The target is molybdenum cofactor biosynthesis protein MoaD from Bacteroidota.

Target sequence: MKIEVFAILKDYFKKEFEIADQLDTIADLKQHLIAINPSSVEVLSRCRFAVEDDFVVDSYKITRNDNIMIIPPSSGG

Starting nanobody, numbered sequentially along the chain: EVQLVESGGGLVQPGGSLRLSCAASGFTFSDYYMGWFRQAPGQEREFVALIDPDGGTLDYSDSAKGRFTISRDNAKNTVYLQMNSLKPEDTGVYFCAALFFRGGDDPADDEMYWGQGTQVTVSS

Folding the sequences together gives this model.
């Protein structure tokens, strides 16, 4: 799967990168990313994940060719 | 009714420039991330550029960085993409997108809207 991160997330990860591991859900992806950079736990908890045209929930089943965008909140206050 | 209407596409030679516009209505424009995505025939749609609600943070794909500039005019409810040094690989349909969500809240409030696209063709 291919990952794109936005805005403040670029302080924690590369803008674009691939994960070769077979991950089942968005929840599993979050845990994988936290393992790569534990400092990201707080910011990731407030992000939204999008696949194609829609935001997706943590139980979304990832397919191997998904392009996943991770977007921090615009009005997180 | 939400509408995103792209314009400014066309046929241009390699090395040329185009300015895309996306006029938005039906939502509070200044609260939304605005972005540009593109899709070539037979390819998946790919990210090009994104701008945060107040214009303070800009994001670009690696292919757009240094050549394309995203900007917005919240008074006119419009987002722009200035494309310079165009290459044949930039050919595709360019879509405007509007994204809203509140961090940590129920995703039921999340909103994502898309325009119908404008064709950009870079060919000699």
């Amino acid at each position: 799967m291919k990952i794109e991160v936005f805005a403040i997330l670029k302080d924690y990860f590369k803008k674009e990168f691939e994960i070769a591991d077979q991950l089942d859900t968005i929840a599993d992806l979050k845990q994988h990313l936290i393992a790569i950079n534990p400092s990201s736990v707080e910011v990731l908890s407030r992000c939204r994940f999008a696949v194609e045209d829609d935001f997706v929930v943590d139980s979304y089943k990832i397919t191997r060719n998904d392009n996943i965008m991770i977007i921090p909140p615009s009005s997180g206050g | 009714e939400v509408q995103l209407v792209e314009s400014g596409g066309g046929l241009v030679q390699p090395g040329g420039s185009l300015r895309l516009s996306c006029a938005a209505s039906g939502f509070t424009f200044s609260d939304y991330y605005m972005g540009w995505f593109r899709q070539a025939p037979g390819q998946e749609r790919e990210f090009v550029a994104l701008i945060d609600p107040d214009g303070g943070t800009l994001d670009y794909s690696d292919s757009a960085k240094g050549r394309f500039t995203i900007s917005r005019d919240n008074a006119k409810n419009t987002v722009y993409l200035q494309m310079n040094s165009l290459k044949p690989e930039d050919t595709g349909v360019y879509f405007c997108a509007a994204l809203f969500f509140r961090g940590g809240d129920d995703p039921a409030d999340d909103e994502m809207y898309w325009g119908q696209g404008t064709q950009v063709t870079v060919s000699s």

All structures and outcomes here are predictions from a structural model, unverified by measurement.

The binder's F101 lies against target R48, F55 and I71–P73, and its M112 against target D53–F55. How does a mutant with the CDR3 edits F101W and M112I compare with the starting sequence?

It probably underperforms, and the model cannot place it reliably. Tryptophan may be too bulky here, but either edit could be responsible.

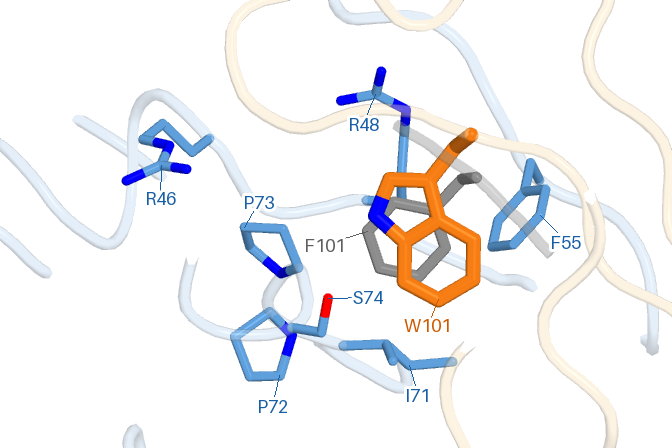
F101W near target R48, F55 and I71–S74, with the old side chain gray, the new one orange and target residues blue. Dashes in these pictures mark polar contacts in a single prediction; some don't hold up in repeat predictions, and the text doesn't count them.

D31G changes a CDR1 residue with no steady target contact, while F101D replaces the ring beside target F55 and I71. Is weaker binding expected of this mutant than of the parent sequence?

Yes, weaker binding is predicted, with no dependable pose. Aspartate might complement target R48, but probably suits the surrounding nonpolar surface poorly.

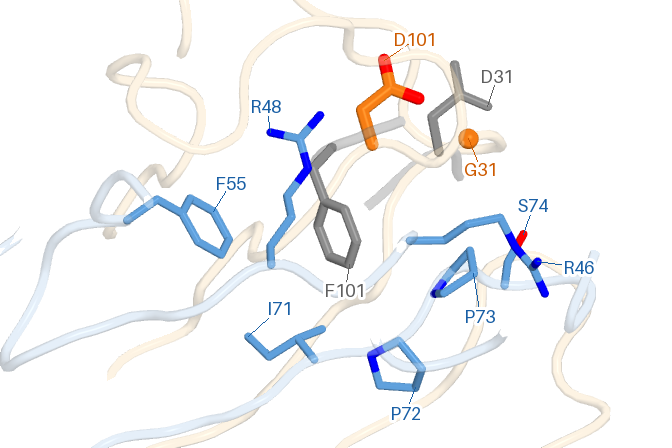
F101D and D31G, with target R48, F55 and I71–S74.

Binder D59 touches target F6, hydrogen-bonds to the A7 backbone and forms a salt bridge with K10. Binder D110 pairs with target R48 and touches F55. Are D59G and D110Y predicted to bring about stronger binding?

No, predicted binding weakens, and the placement is uncertain. Removing two acids that meet positive target residues is a plausible cause.

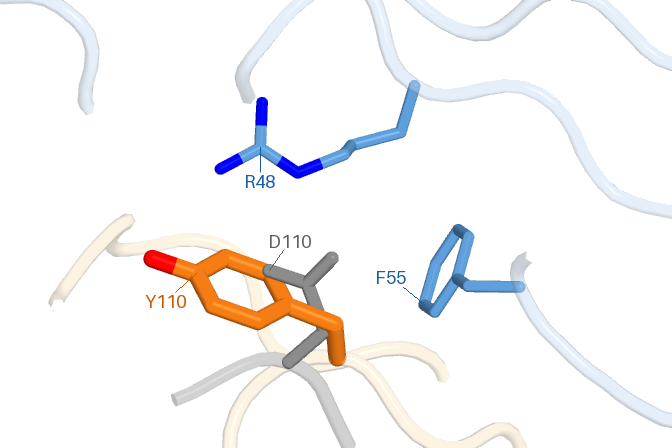
D110Y laid onto the parent's pose, beside target R48 and F55.

In CDR2, T57 rests against target A7, and D59 engages target F6, A7 and K10. In the model, do T57M and D59Q tighten or loosen the complex?

They loosen the modelled complex, leaving the new contacts unresolved. Glutamine can hydrogen-bond but lacks the charge for a salt bridge, and the longer methionine may also contribute.

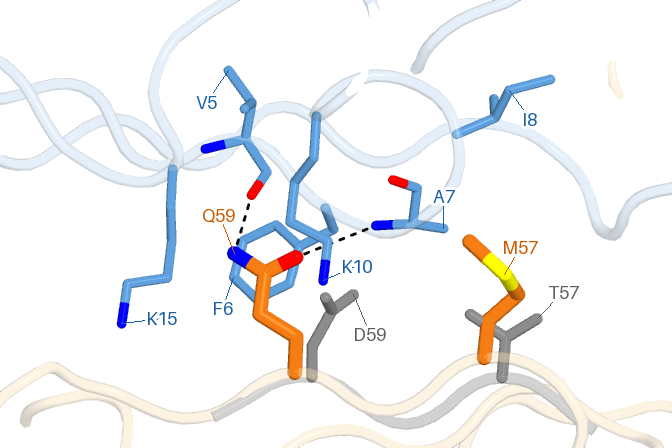
D59Q and T57M near target F6, A7, K10 and K15.

Binder Y33 hydrogen-bonds to the target's P72 backbone and touches S74, while binder M112 covers target D53–F55. What is the predicted effect of Y33N with M112I on binding?

Negative. No reliable pose emerges. Both replacements have shorter reach, which could cost contact at either site.

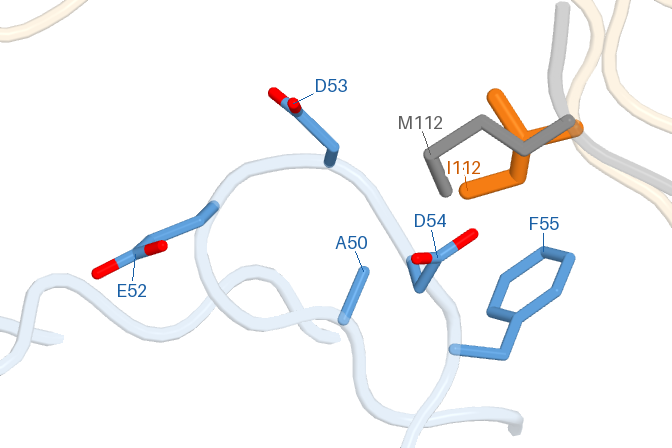
M112I beside target A50 and E52–F55.

In CDR3, F100 only grazes target F55, and P107 only grazes target R48 and V57. If a binder must at least match the parent sequence, does the mutant with F100Q and P107D clear that bar?

No, it is predicted to fall short, with an uncertain pose. Such faint contacts do not explain the loss, though these residues may support the loop's shape.

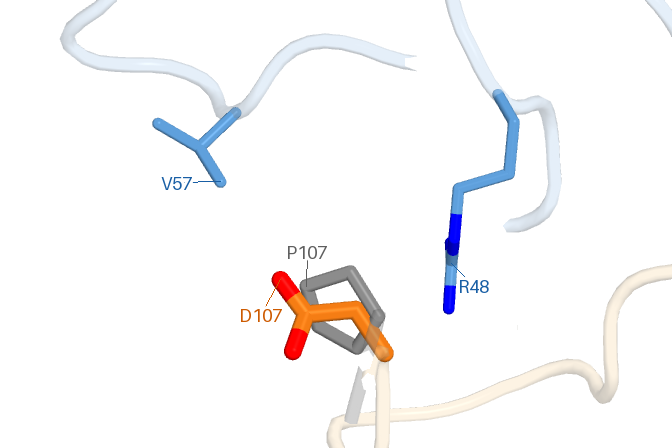
P107D near target R48 and V57.

Binder D31 makes no lasting contact with the target. How does D31Y alone compare with the parent sequence?

It probably does worse. The model finds no convincing arrangement, and the contacts offer no explanation.

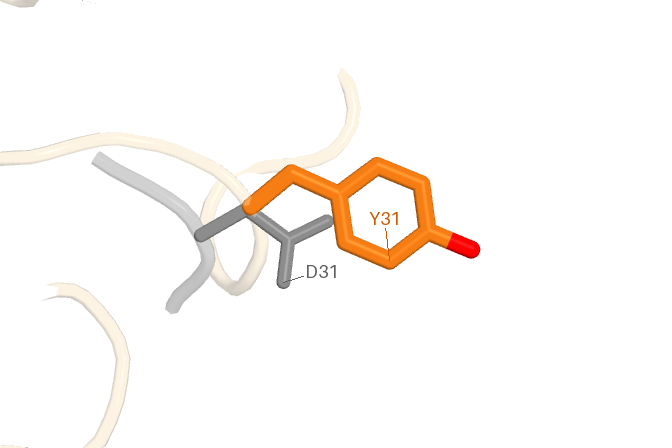
D31Y, with no target residue close enough to draw.

D31L alters the same position, and D59M replaces the acid that meets target F6, A7 and K10. Is this mutant expected to bind less well?

Yes, weaker binding is expected, with no settled pose. Methionine can supply neither the salt bridge nor a comparable hydrogen bond, although D31L may share the blame.

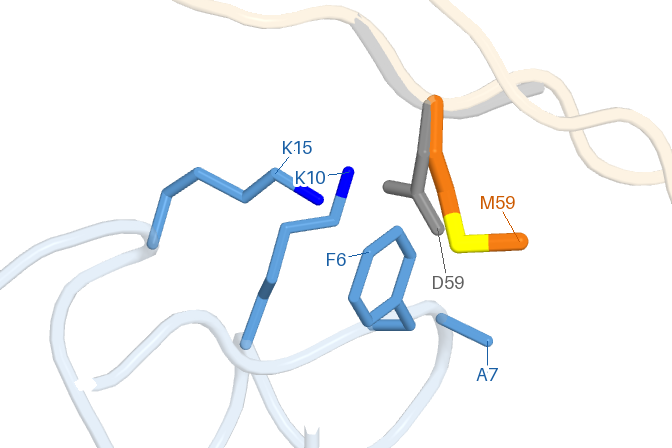
D59M laid onto the parent's pose, near target F6, A7, K10 and K15.

In CDR3, G103 brushes target R46 and P73, while M112 lies along target D53–F55. Do G103P and M112I strengthen the computed binding?

Yes, stronger binding is predicted, and both edits enter the parent sequence. Binder P103 sits against target P73. Binder I112 touches target D54 and F55 and makes a backbone hydrogen bond to D54, but no longer reaches D53. Elsewhere, binder L99 gains contact with target I71, and packing against target R48 shifts from binder D110 to P107. Proline may stiffen the loop in a useful shape, though this mutant cannot separate the two edits.

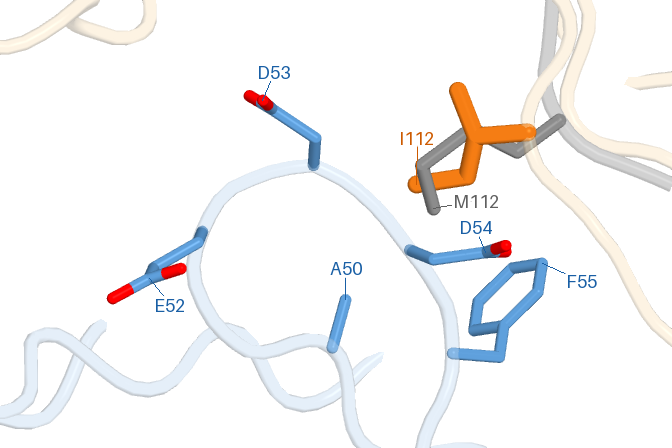
M112I with target A50 and E52–F55.

Binder Y33 now touches target I71 and hydrogen-bonds to the P72 backbone, while L58 in CDR2 scarcely reaches target K10. Do Y33M and L58F tighten or loosen the modelled complex?

They are predicted to tighten it greatly, and both are carried forward. Binder M33 meets target S74, and binder F58 nestles against target A7, I71, P72 and S74. The ring's broad, mostly nonpolar contact may outweigh the lost hydrogen bond, but neither edit is tested alone. The gain comes even though binder F47 loses contact with target E4 and binder K65 approaches the like-charged target K10.

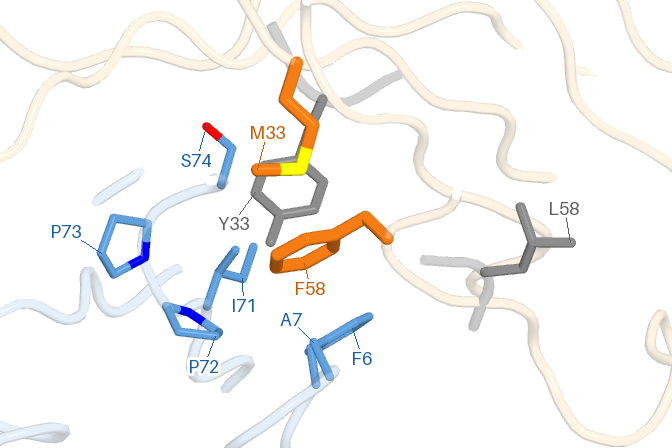
Y33M and L58F near target F6, A7 and I71–S74.

Binder D59 now forms salt bridges with target K10 and K15, besides meeting F6 and A7. A108 in CDR3 just skims target V57. How are D59M and A108Y predicted to affect binding?

Negatively, and by a wide margin. The mutant has no trustworthy pose. Losing the acid beside the two lysines is a likely cause, while the tyrosine's role is unclear.

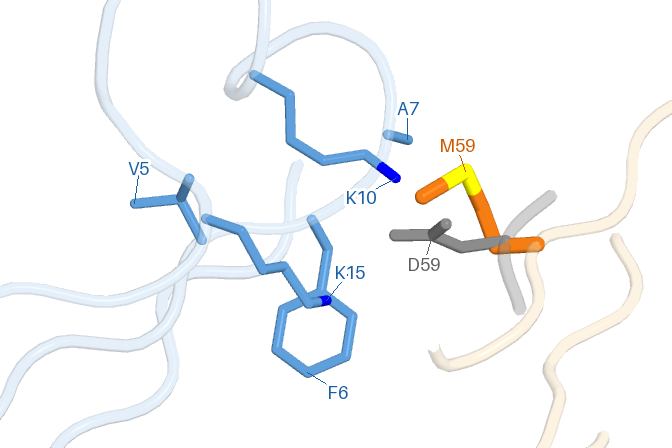
D59M superimposed on the parent's pose, with target F6, A7, K10 and K15.

L50 in CDR2 presses against target F6. Does the L50V mutant at least match the parent sequence?

No, it is predicted to fall far short, and it cannot be placed with confidence. Valine is also hydrophobic, but it is shorter and branches nearer the backbone, so it may fail to reach the ring.

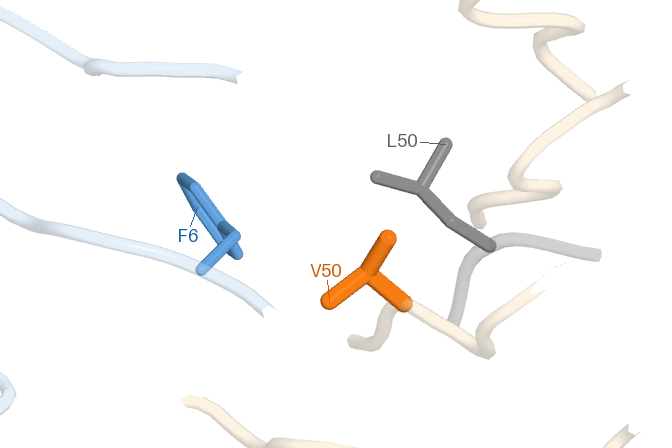
L50V beside target F6.

Binder F101 spans target R48, F55 and I71–P73, and binder P103 also rests on P73. How does a mutant with F101L and P103A compare with the parent sequence?

It probably does far worse. L101 keeps target R48, F55 and I71 but loses P72 and P73, and A103 hardly reaches P73. Together the edits uncover the target's proline pair, which likely accounts for the drop.

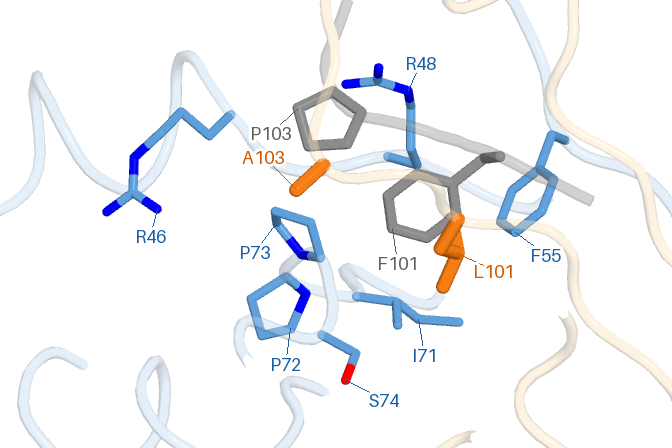
F101L and P103A near target R48, F55 and I71–S74.

D59M alone replaces the binder's partner for target F6, A7, K10 and K15. Is weaker binding expected?

Yes, much weaker binding is predicted, with no clear pose. This edit is therefore harmful even without A108Y. Mutants with glycine or glutamine here also lose ground, which is consistent with a need for negative charge near the lysines.

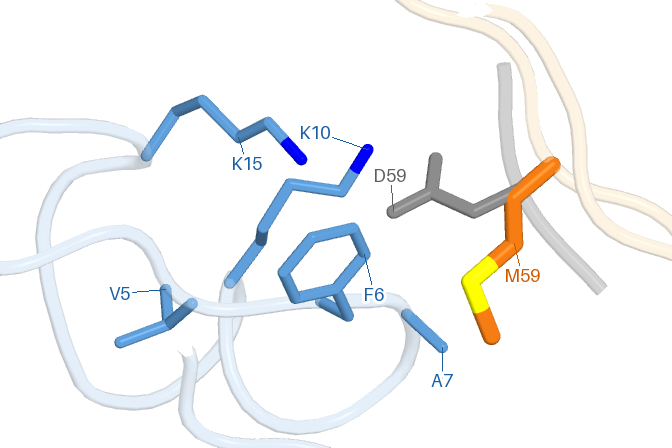
D59M overlaid on the parent's pose, beside target F6, A7, K10 and K15.

P53 in CDR2 touches target S74, and binder I112 contacts target D54 and F55. Are P53Y and I112K expected to yield stronger binding?

No, predicted binding weakens sharply, and the new contacts cannot be assigned. Despite the nearby target acids, lysine may sit poorly against F55, or tyrosine may distort CDR2.

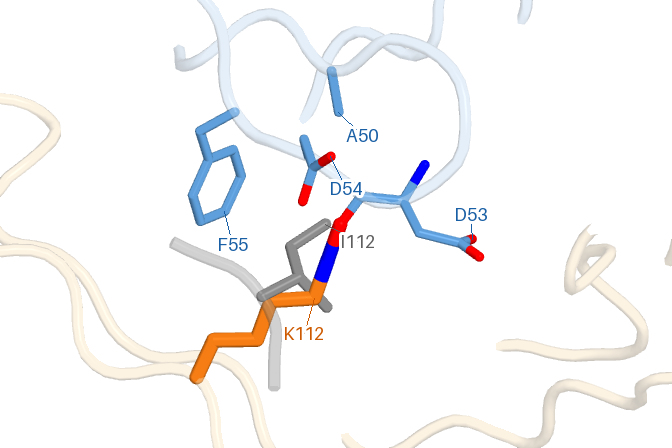
I112K near target A50 and D53–F55.

Binder I112 lies against target D54 and F55, with a backbone hydrogen bond to D54. In the model, does I112M, which restores the starting residue, tighten or loosen the complex?

It greatly tightens the modelled complex and joins the parent sequence. M112 gives up the hydrogen bond but regains target D53 alongside D54 and F55, so its longer, flexible chain probably fits this surface better. This suggests that G103P drives the gain seen with M112I, although the surrounding sequence differs.

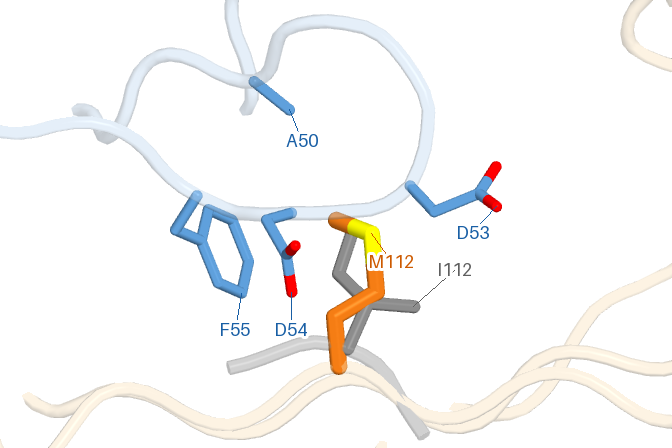
I112M near target A50 and D53–F55.

F101Y adds a hydroxyl to the binder ring that covers target R48, F55 and I71–P73. What is its predicted effect on binding?

Negative, so F101 stays. Y101 keeps those contacts and adds hydrogen bonds to the target's I71 and P72 backbone, so contacts alone do not explain the loss. Stripping water from the hydroxyl may cost more than the bonds repay.

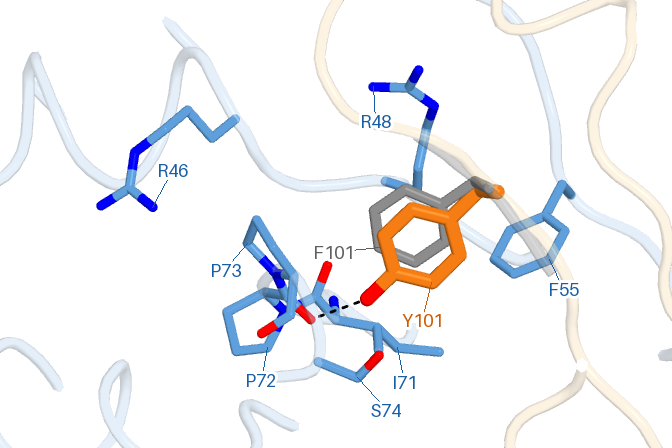
F101Y among target R48, F55 and I71–S74.

The best design overall carries Y33M, L58F and G103P. It is predicted to bind far better than the start, through a confidently modelled interface.

Final sequence: EVQLVESGGGLVQPGGSLRLSCAASGFTFSDYMMGWFRQAPGQEREFVALIDPDGGTFDYSDSAKGRFTISRDNAKNTVYLQMNSLKPEDTGVYFCAALFFRPGDDPADDEMYWGQGTQVTVSS

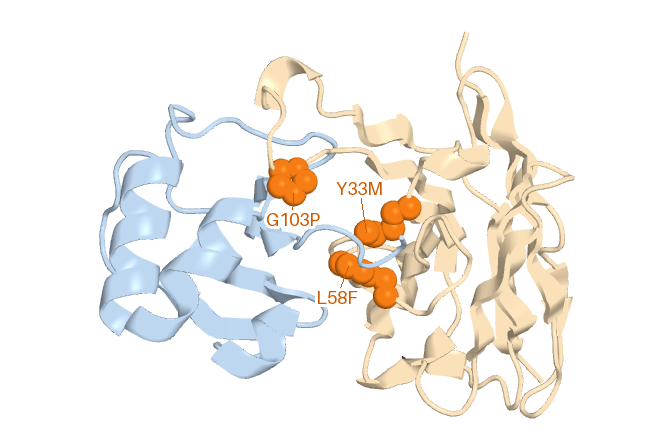
The whole final complex, with the target pale blue, the binder pale orange and side chains that differ from the start as orange spheres.

The predictions favor a binder that covers the target's F55 and I71–S74 with closely fitting nonpolar side chains. Phenylalanine suits binder position 101, with proline at 103 beside target P73, while F58 and M33 are favored as a pair. Position 112 does best with methionine along target D53–F55, and position 50 with leucine against target F6.

Around these contacts, the model favors complementary charges, most clearly binder D59 facing target K10 and K15. Binder D110 pairs with target R48, and framework R45 with target D53, though neither is tested alone. The predictions argue against removing the acid at 59, shortening L50, placing isoleucine at 112, or changing the size or polarity of F101, even when the change adds hydrogen bonds.